A proline sat in a loop just past one strand of the target, an Hsp20/alpha crystallin family protein from the Parcubacteria group. Its ring and a nearby isoleucine offered a nonpolar surface to an 83-residue minibinder. All structures and outcomes described here were computed, and no affinity was measured.

Target sequence: MKLNIDKEEKSDKEPTEIGDEGEGQLTVDVYQTPDEIVVESTIAGVDKDNIDIDVTTESVTIRGERRREERIDESDYFYQECFWGKFSRSIILPQEIDPDKAHSSIKNGILTIHLPKIHRNKSRKIKIKDD

Starting binder: GPDGRLPIWLVQAASPEEFQRLYEEWVRQTLARFPRARVRRVVERGGVVNVMLQDEDDPDIELFFLAEMERELARRIARELQQ

A model of the two together, with the target as the first chain:
């Protein structure tokens, strides 16, 4: 389908520097299974105690800080390309999830957030328990 | 399959042209895997356009494209897609 969108931009000008005001945007990958929405992010160099994850039925917000342990004068750098400091990401989820069943883990610098879907369009398998 | 994983496209679009390119690619790749998928829902919330395709043969297969952009652009795009 080809969109018929007016190519005239709004006359509004938005500052391009707002993203540099001390908080970076965390990049994420999102996928699903029949039972869950899963959010992954590479967060190498971030202590899990410096990550805060807020989950609602429709969203997840990740906030954290990648802290540099040493203070280094800016004049001593040849290159300074790594991101240090606070970061965040808010994601509006494509469908409802159950925040009470959400869980997360970090392994090898990868944060994984499991967001179980609320019961719709799902089947259940009933198991016979062993004694 | 045992993975049962389906990608959710989460993209950022700064322009109508960038949205169109990303959206068309998503539709193309999705229909290659699910040729009977059809658009079932288009909503806009908070500067995010959420497009859902649903497979005509298996309604449990729901495929999502989420595009983040300027809020007014998102509203305009959503209106166009909802027509």

At the start, binder Phe64 and Leu66 lay against that proline, target Pro94, while binder Val48 touched target Ile92. Binder Leu6 and Ile8 made backbone hydrogen bonds to target Gln32 and Val30. Salt bridges joined binder Arg45 to target Glu58 and binder Glu68 to target Arg89. Each variant was made by editing the best design so far and was compared with it.

The first variant was Phe19Ile, at a position in the binder's first helix with no steady target contact. It came out behind in the prediction, and its placement on the target was uncertain. A smaller, beta-branched side chain may have supported the helix less well.

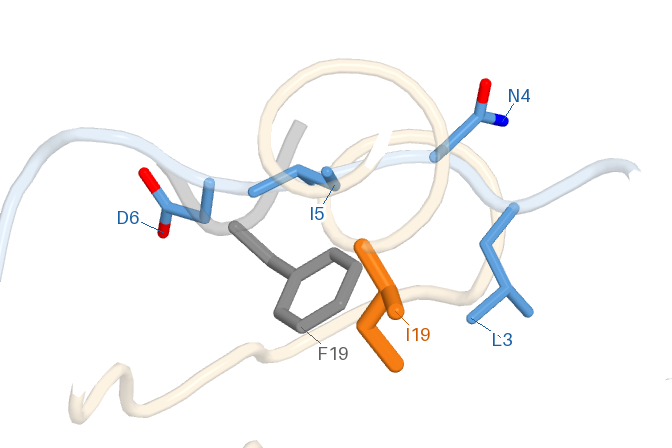
Phe19Ile with target Leu3, Asn4, Ile5 and Asp6, showing the old side chain in gray, the new one in orange and target residues in blue. Only one of the repeated predictions is pictured each time, with dashes for its possible hydrogen bonds; only those that persist from model to model count as bonds in the text.

Glu24Met replaced a charged residue on the same helix, also without a lasting target contact. It was predicted to weaken binding greatly, and no reliable complex emerged. The interface contacts did not explain so large a loss.

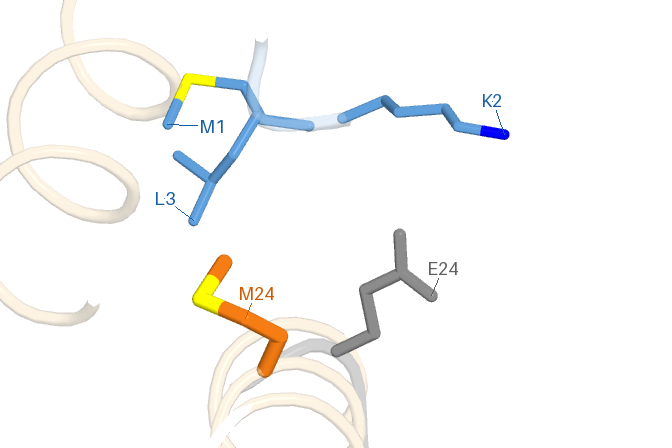
Glu24Met laid onto the earlier pose, with target Met1, Lys2 and Leu3.

Phe64Lys changed the fourth-strand residue that rested on target Pro94 and Gln95. The variant fell far behind in the prediction and had no well-defined position on the target. A flexible, charged chain was probably a poor substitute for an aromatic face against the proline ring.

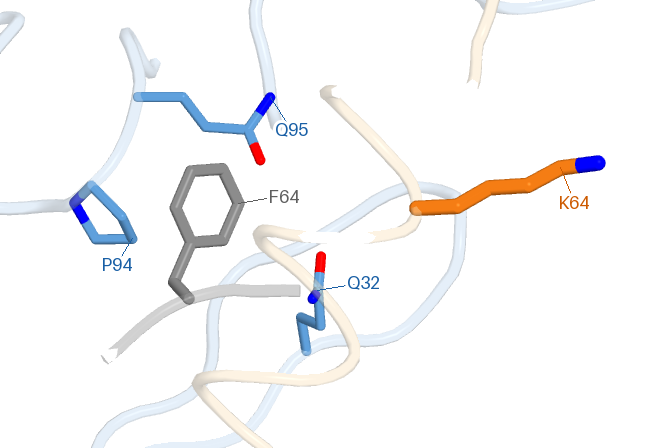
Phe64Lys laid onto the earlier pose, with target Gln32, Pro94 and Gln95.

Farther along that strand, Glu68Leu replaced the carboxylate paired with target Arg89. Predicted binding weakened, and the binder could not be placed with confidence. Leucine cannot form a salt bridge, so the loss of that charge pairing was a likely cause.

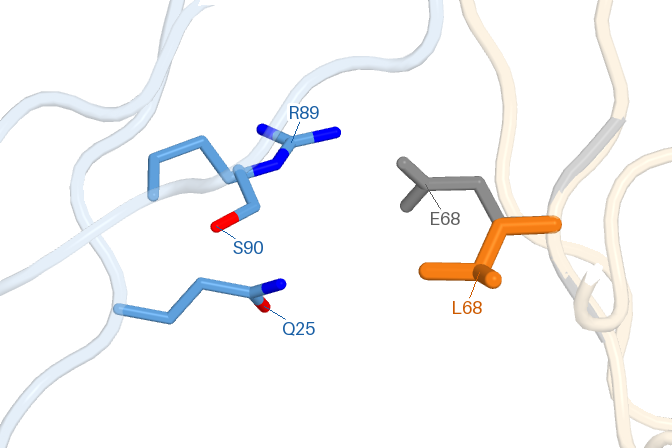
Glu68Leu laid onto the earlier pose, with target Gln25, Arg89 and Ser90.

Arg76Asp reversed a charge in the second helix, where the arginine had no regular partner on the target. It came out behind in the prediction, with an unsettled binding mode. No lost contact accounted for this, although aspartate's low helix propensity may have contributed.

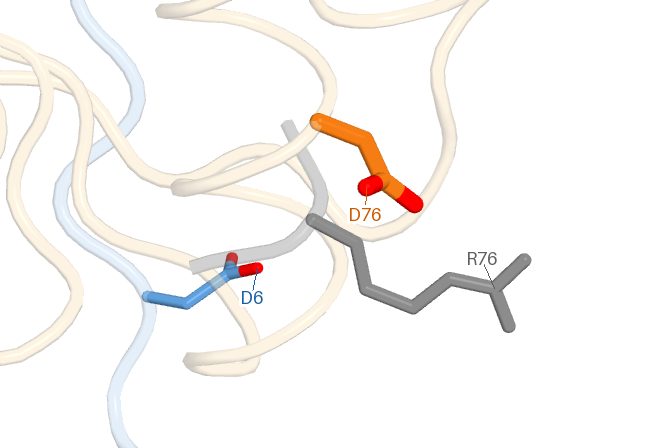
Arg76Asp with target Asp6.

Leu6Ala + Glu72Asp + Glu80Phe shortened the loop leucine that lay against target Gln32 and bonded to its backbone, and changed two second-helix residues lacking steady contacts. The combination was predicted to weaken binding and gave no dependable pose. Alanine may have covered Gln32 too sparsely, but its effect could not be separated from the helix edits.

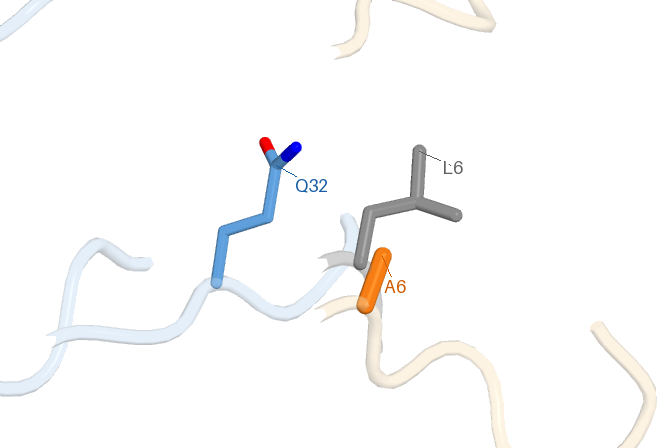
Leu6Ala with target Gln32.

Leu10Asp altered a first-strand residue that only grazed target Val28, Val30, Arg89 and Ile91. The prediction put it far behind, without a clear docking arrangement. Light as the leucine's contacts were, its neighbors were largely nonpolar, and shielding a carboxylate from water among them was probably costly.

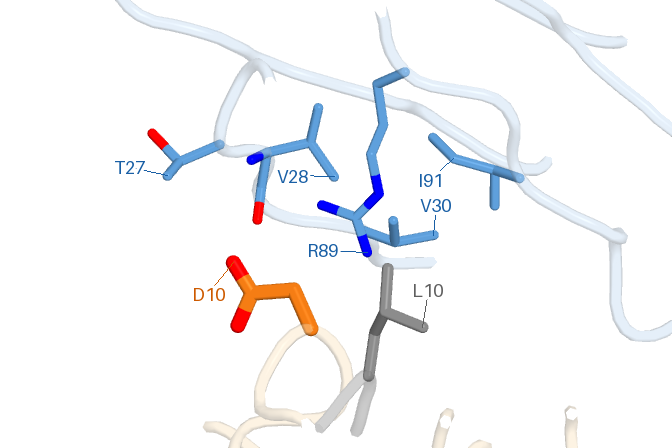
Leu10Asp laid onto the earlier pose, with target Val28, Val30, Arg89 and Ile91.

Phe64Leu put an aliphatic side chain in place of the ring lying on target Pro94 and Gln95. It was predicted to weaken binding sharply, and the pose became uncertain. Together with the lysine result, this suggested that the site called for an aromatic ring's breadth or flatness as well as nonpolar character.

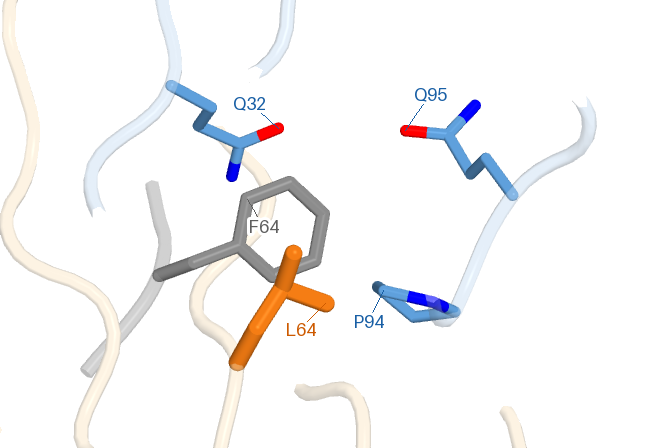
Phe64Leu with target Gln32, Pro94 and Gln95.

Glu17Arg reversed a charge on the first helix, at a residue with no persistent target contact. This variant came out behind in the prediction. It yielded no trustworthy complex, and the contacts offered no explanation.

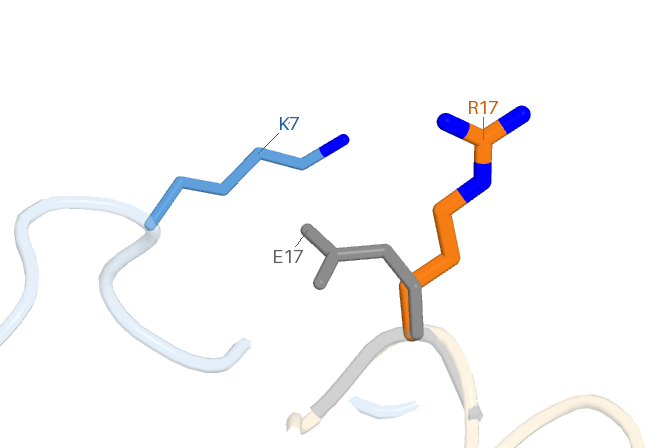
Glu17Arg laid onto the earlier pose, with target Lys7.

Asn50Tyr enlarged a third-strand residue that just brushed target Pro94. Binding was predicted to weaken, and the binder's orientation was left in doubt. The ring or its hydroxyl may have fitted poorly among the surrounding side chains of this design.

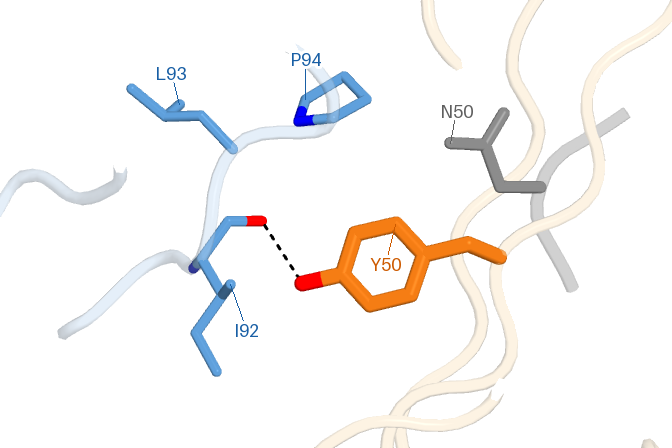
Asn50Tyr with target Ile92, Leu93 and Pro94.

Ile8Leu + Glu62His + Leu63His changed the binder around target Gln32. Ile8 had nestled against target Val30, Tyr31 and Gln32, Glu62 had made a backbone hydrogen bond to Gln32, and Leu63 had touched it lightly. The variant landed far behind in the prediction, with no credible pose. Disturbed packing along this target strand was plausible, though no single edit could be blamed.

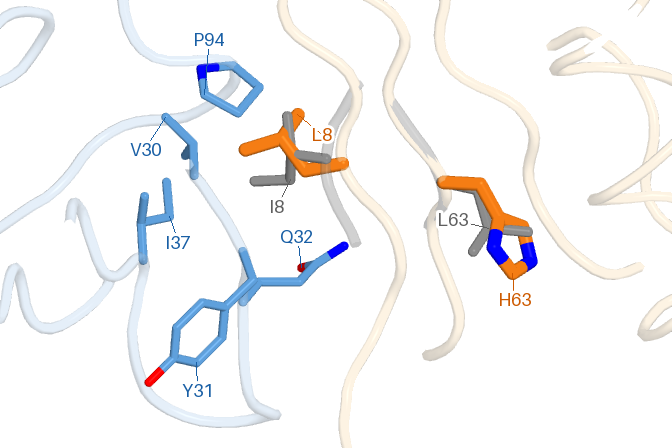
Ile8Leu + Leu63His laid onto the earlier pose, with target Val30, Tyr31, Gln32, Ile37 and Pro94.

Leu6Ile moved the branch point of the loop side chain resting on target Gln32. It came out ahead in the prediction and replaced the starting binder as the best design so far. Isoleucine kept both the packing and the backbone hydrogen bond with Gln32, so the contacts did not explain the gain. Beta branching may have favored the extended backbone needed to pair with a strand.

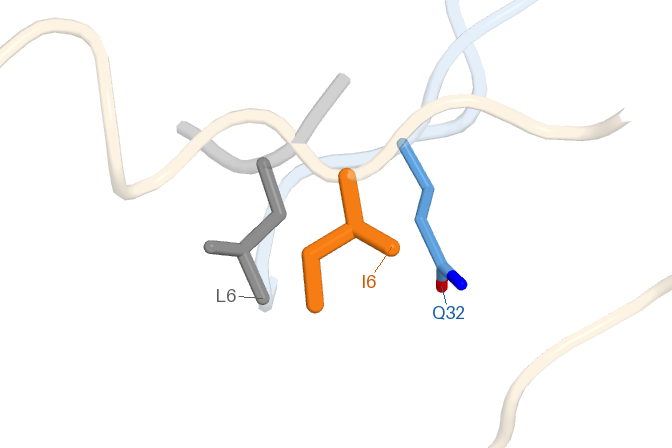
Leu6Ile with target Gln32.

Gly46Arg + Asn50Phe + Phe64Tyr changed a loop glycine without steady contacts, the asparagine that skimmed target Pro94, and the ring on Pro94 and Gln95. The set was predicted to strengthen binding and was carried forward. In a shifted pose, binder Arg46 lay against target Ile92, and binder Phe50 covered Ile92 and Pro94. Binder Tyr64 touched target Gln32 and Pro94 and hydrogen-bonded to Gln95, while binder Arg5 gained a hydrogen bond to target Tyr31.

Fuller coverage of the nonpolar patch was a likely reason. The contrast with Asn50Tyr could have reflected either the absent hydroxyl or the accompanying edits.

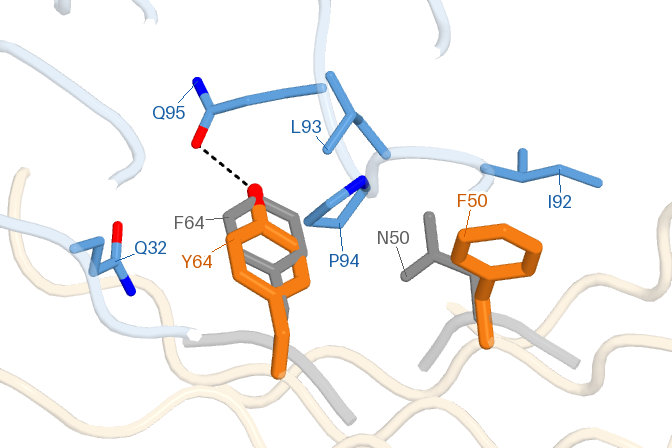
Asn50Phe + Phe64Tyr with target Gln32, Ile92, Leu93, Pro94 and Gln95.

Tyr64Phe removed the hydroxyl from the residue that touched target Gln32 and Pro94 and hydrogen-bonded to Gln95. It came out about level in the prediction, so tyrosine stayed. The pose shifted, with phenylalanine resting on the same target residues; binder Glu62 gained a hydrogen bond to Gln95, and binder Arg5 lost its bond to target Tyr31. The hydroxyl thus seemed dispensable, pointing to Gly46Arg, Asn50Phe or both as the source of the preceding gain.

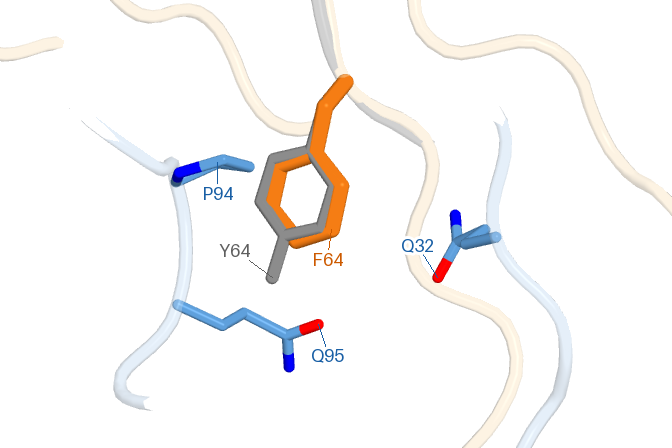
Tyr64Phe with target Gln32, Pro94 and Gln95, the old binder laid onto the new pose.

Next came Ile8Lys + Asp60Leu + Glu68Asp. Ile8 had bonded to the backbone of target Val30 and pressed against Val30, Tyr31, Gln32 and Ile37; Asp60, in a loop, had no steady partner; and Glu68 had paired with target Arg89. Predicted binding weakened greatly, and no convincing placement was found. A charge in the isoleucine's largely nonpolar niche, or an acid too short to reach Arg89, could have been responsible, but the edits were not tested separately.

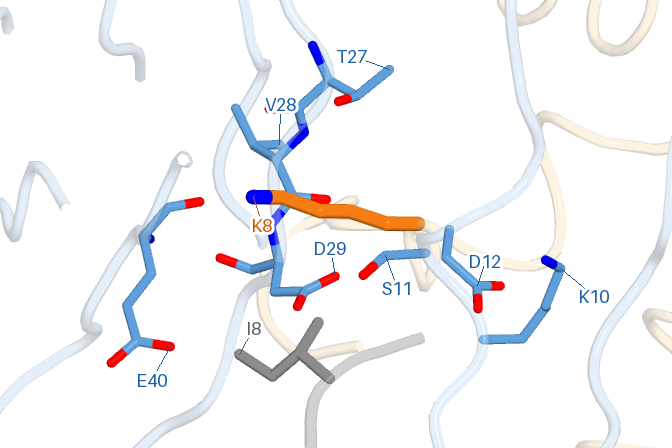
Ile8Lys laid onto the earlier pose, with target residues including Asp12, Val28, Asp29 and Glu40.

Val43Thr exchanged a methyl group for a hydroxyl in the second strand, at a position without stable target contact. The variant came out ahead in the prediction and became the best design so far. Threonine made no steady contact either, but binder Leu10 now settled against target Val30, while binder Arg5 lost its hydrogen bond to target Tyr31. The benefit was presumably indirect, perhaps a small adjustment of the binder's sheet.

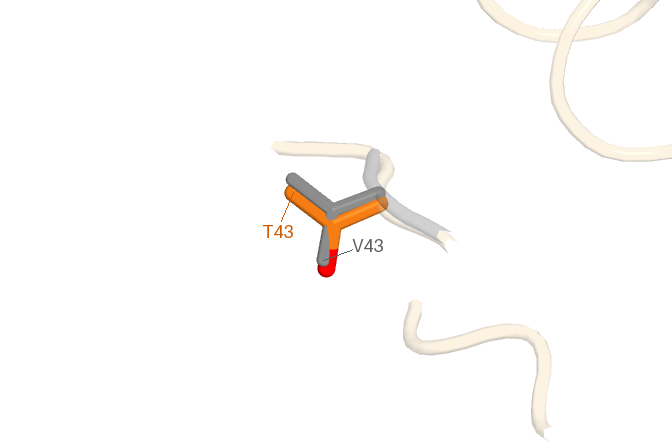
Val43Thr, with no target residue close enough to be drawn.

Ile6His + Leu63Thr + Tyr64Val replaced the backbone partner of target Gln32, a leucine in glancing contact with Gln32, and the ring on target Pro94. The prediction placed it far behind. Each new residue kept its predecessor's contacts, but binder Ile8 lost target Ile37, and binder Leu10 lost target Val30 and Ile91. A new salt bridge from binder Arg46 to target Glu58 did not compensate, nor did packing of binder Val48 and Phe50 against target Ile92 and Leu93, respectively. The result fitted an aromatic preference at position 64, although the other edits may have shared in the loss.

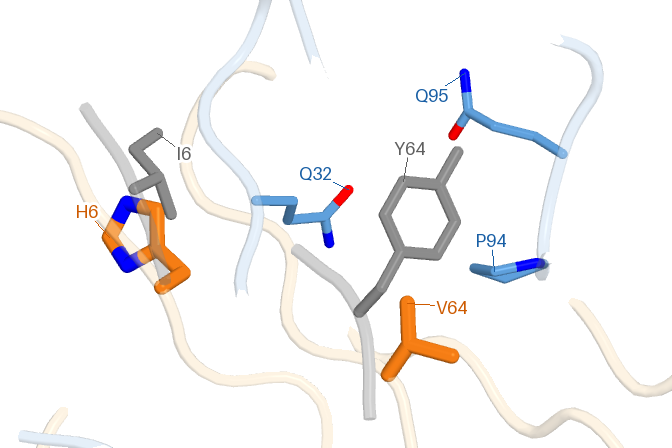
Ile6His + Tyr64Val with target Gln32, Pro94 and Gln95.

Glu18Lys reversed a first-helix charge that had no consistent contact with the target. Predicted binding was essentially unchanged, and the edit was not kept. The pose shifted, but lysine found no steady partner either, which probably explained the tolerance.

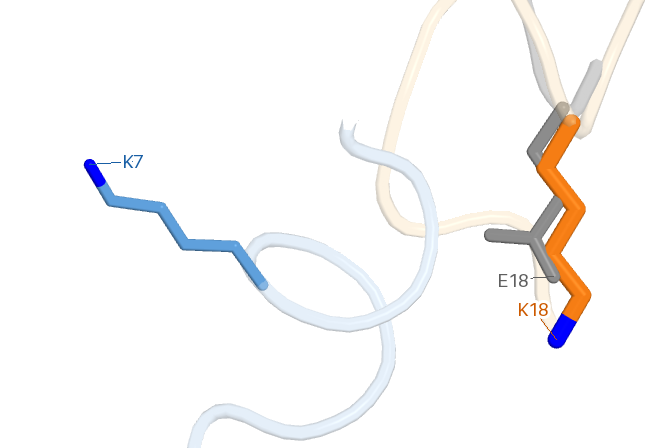
Glu18Lys with target Lys7.

The best design overall carried Leu6Ile + Val43Thr + Gly46Arg + Asn50Phe + Phe64Tyr. It came out far ahead of the starting binder in the prediction, with a confidently modelled interface.

Final binder: GPDGRIPIWLVQAASPEEFQRLYEEWVRQTLARFPRARVRRVTERRGVVFVMLQDEDDPDIELYFLAEMERELARRIARELQQ

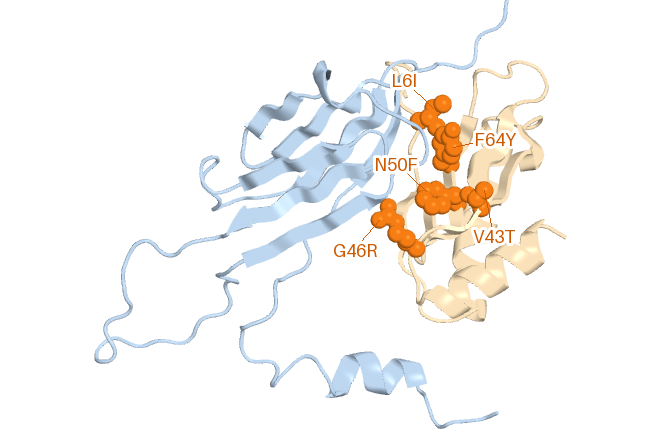
The whole final complex, with the target in pale blue, the binder in pale orange and side chains that differ from the start as orange spheres.

The predictions favored a binder that covered target Ile92 and Pro94 with nonpolar surface. Binder position 64 called for an aromatic ring, with phenylalanine and tyrosine serving about equally. Leu66 joined it on the proline, while Phe50 and Arg46, introduced together, covered Ile92. Along target Val30 to Gln32, the favored arrangement was backbone pairing through isoleucines at binder positions 6 and 8, with nonpolar Leu10 against target Val30 and Ile91. Polar contacts completed the interface: binder Glu68 with target Arg89, binder Arg45 with target Glu58, and binder Gln12 with target Gln25, though only the first pair was probed by edits.

The predictions disfavored lysine or leucine at binder position 64, aspartate at 10, leucine at 68 and tyrosine introduced alone at 50. They also argued for care outside the contact surface, where threonine was preferred to valine at 43 and most helix edits came out behind.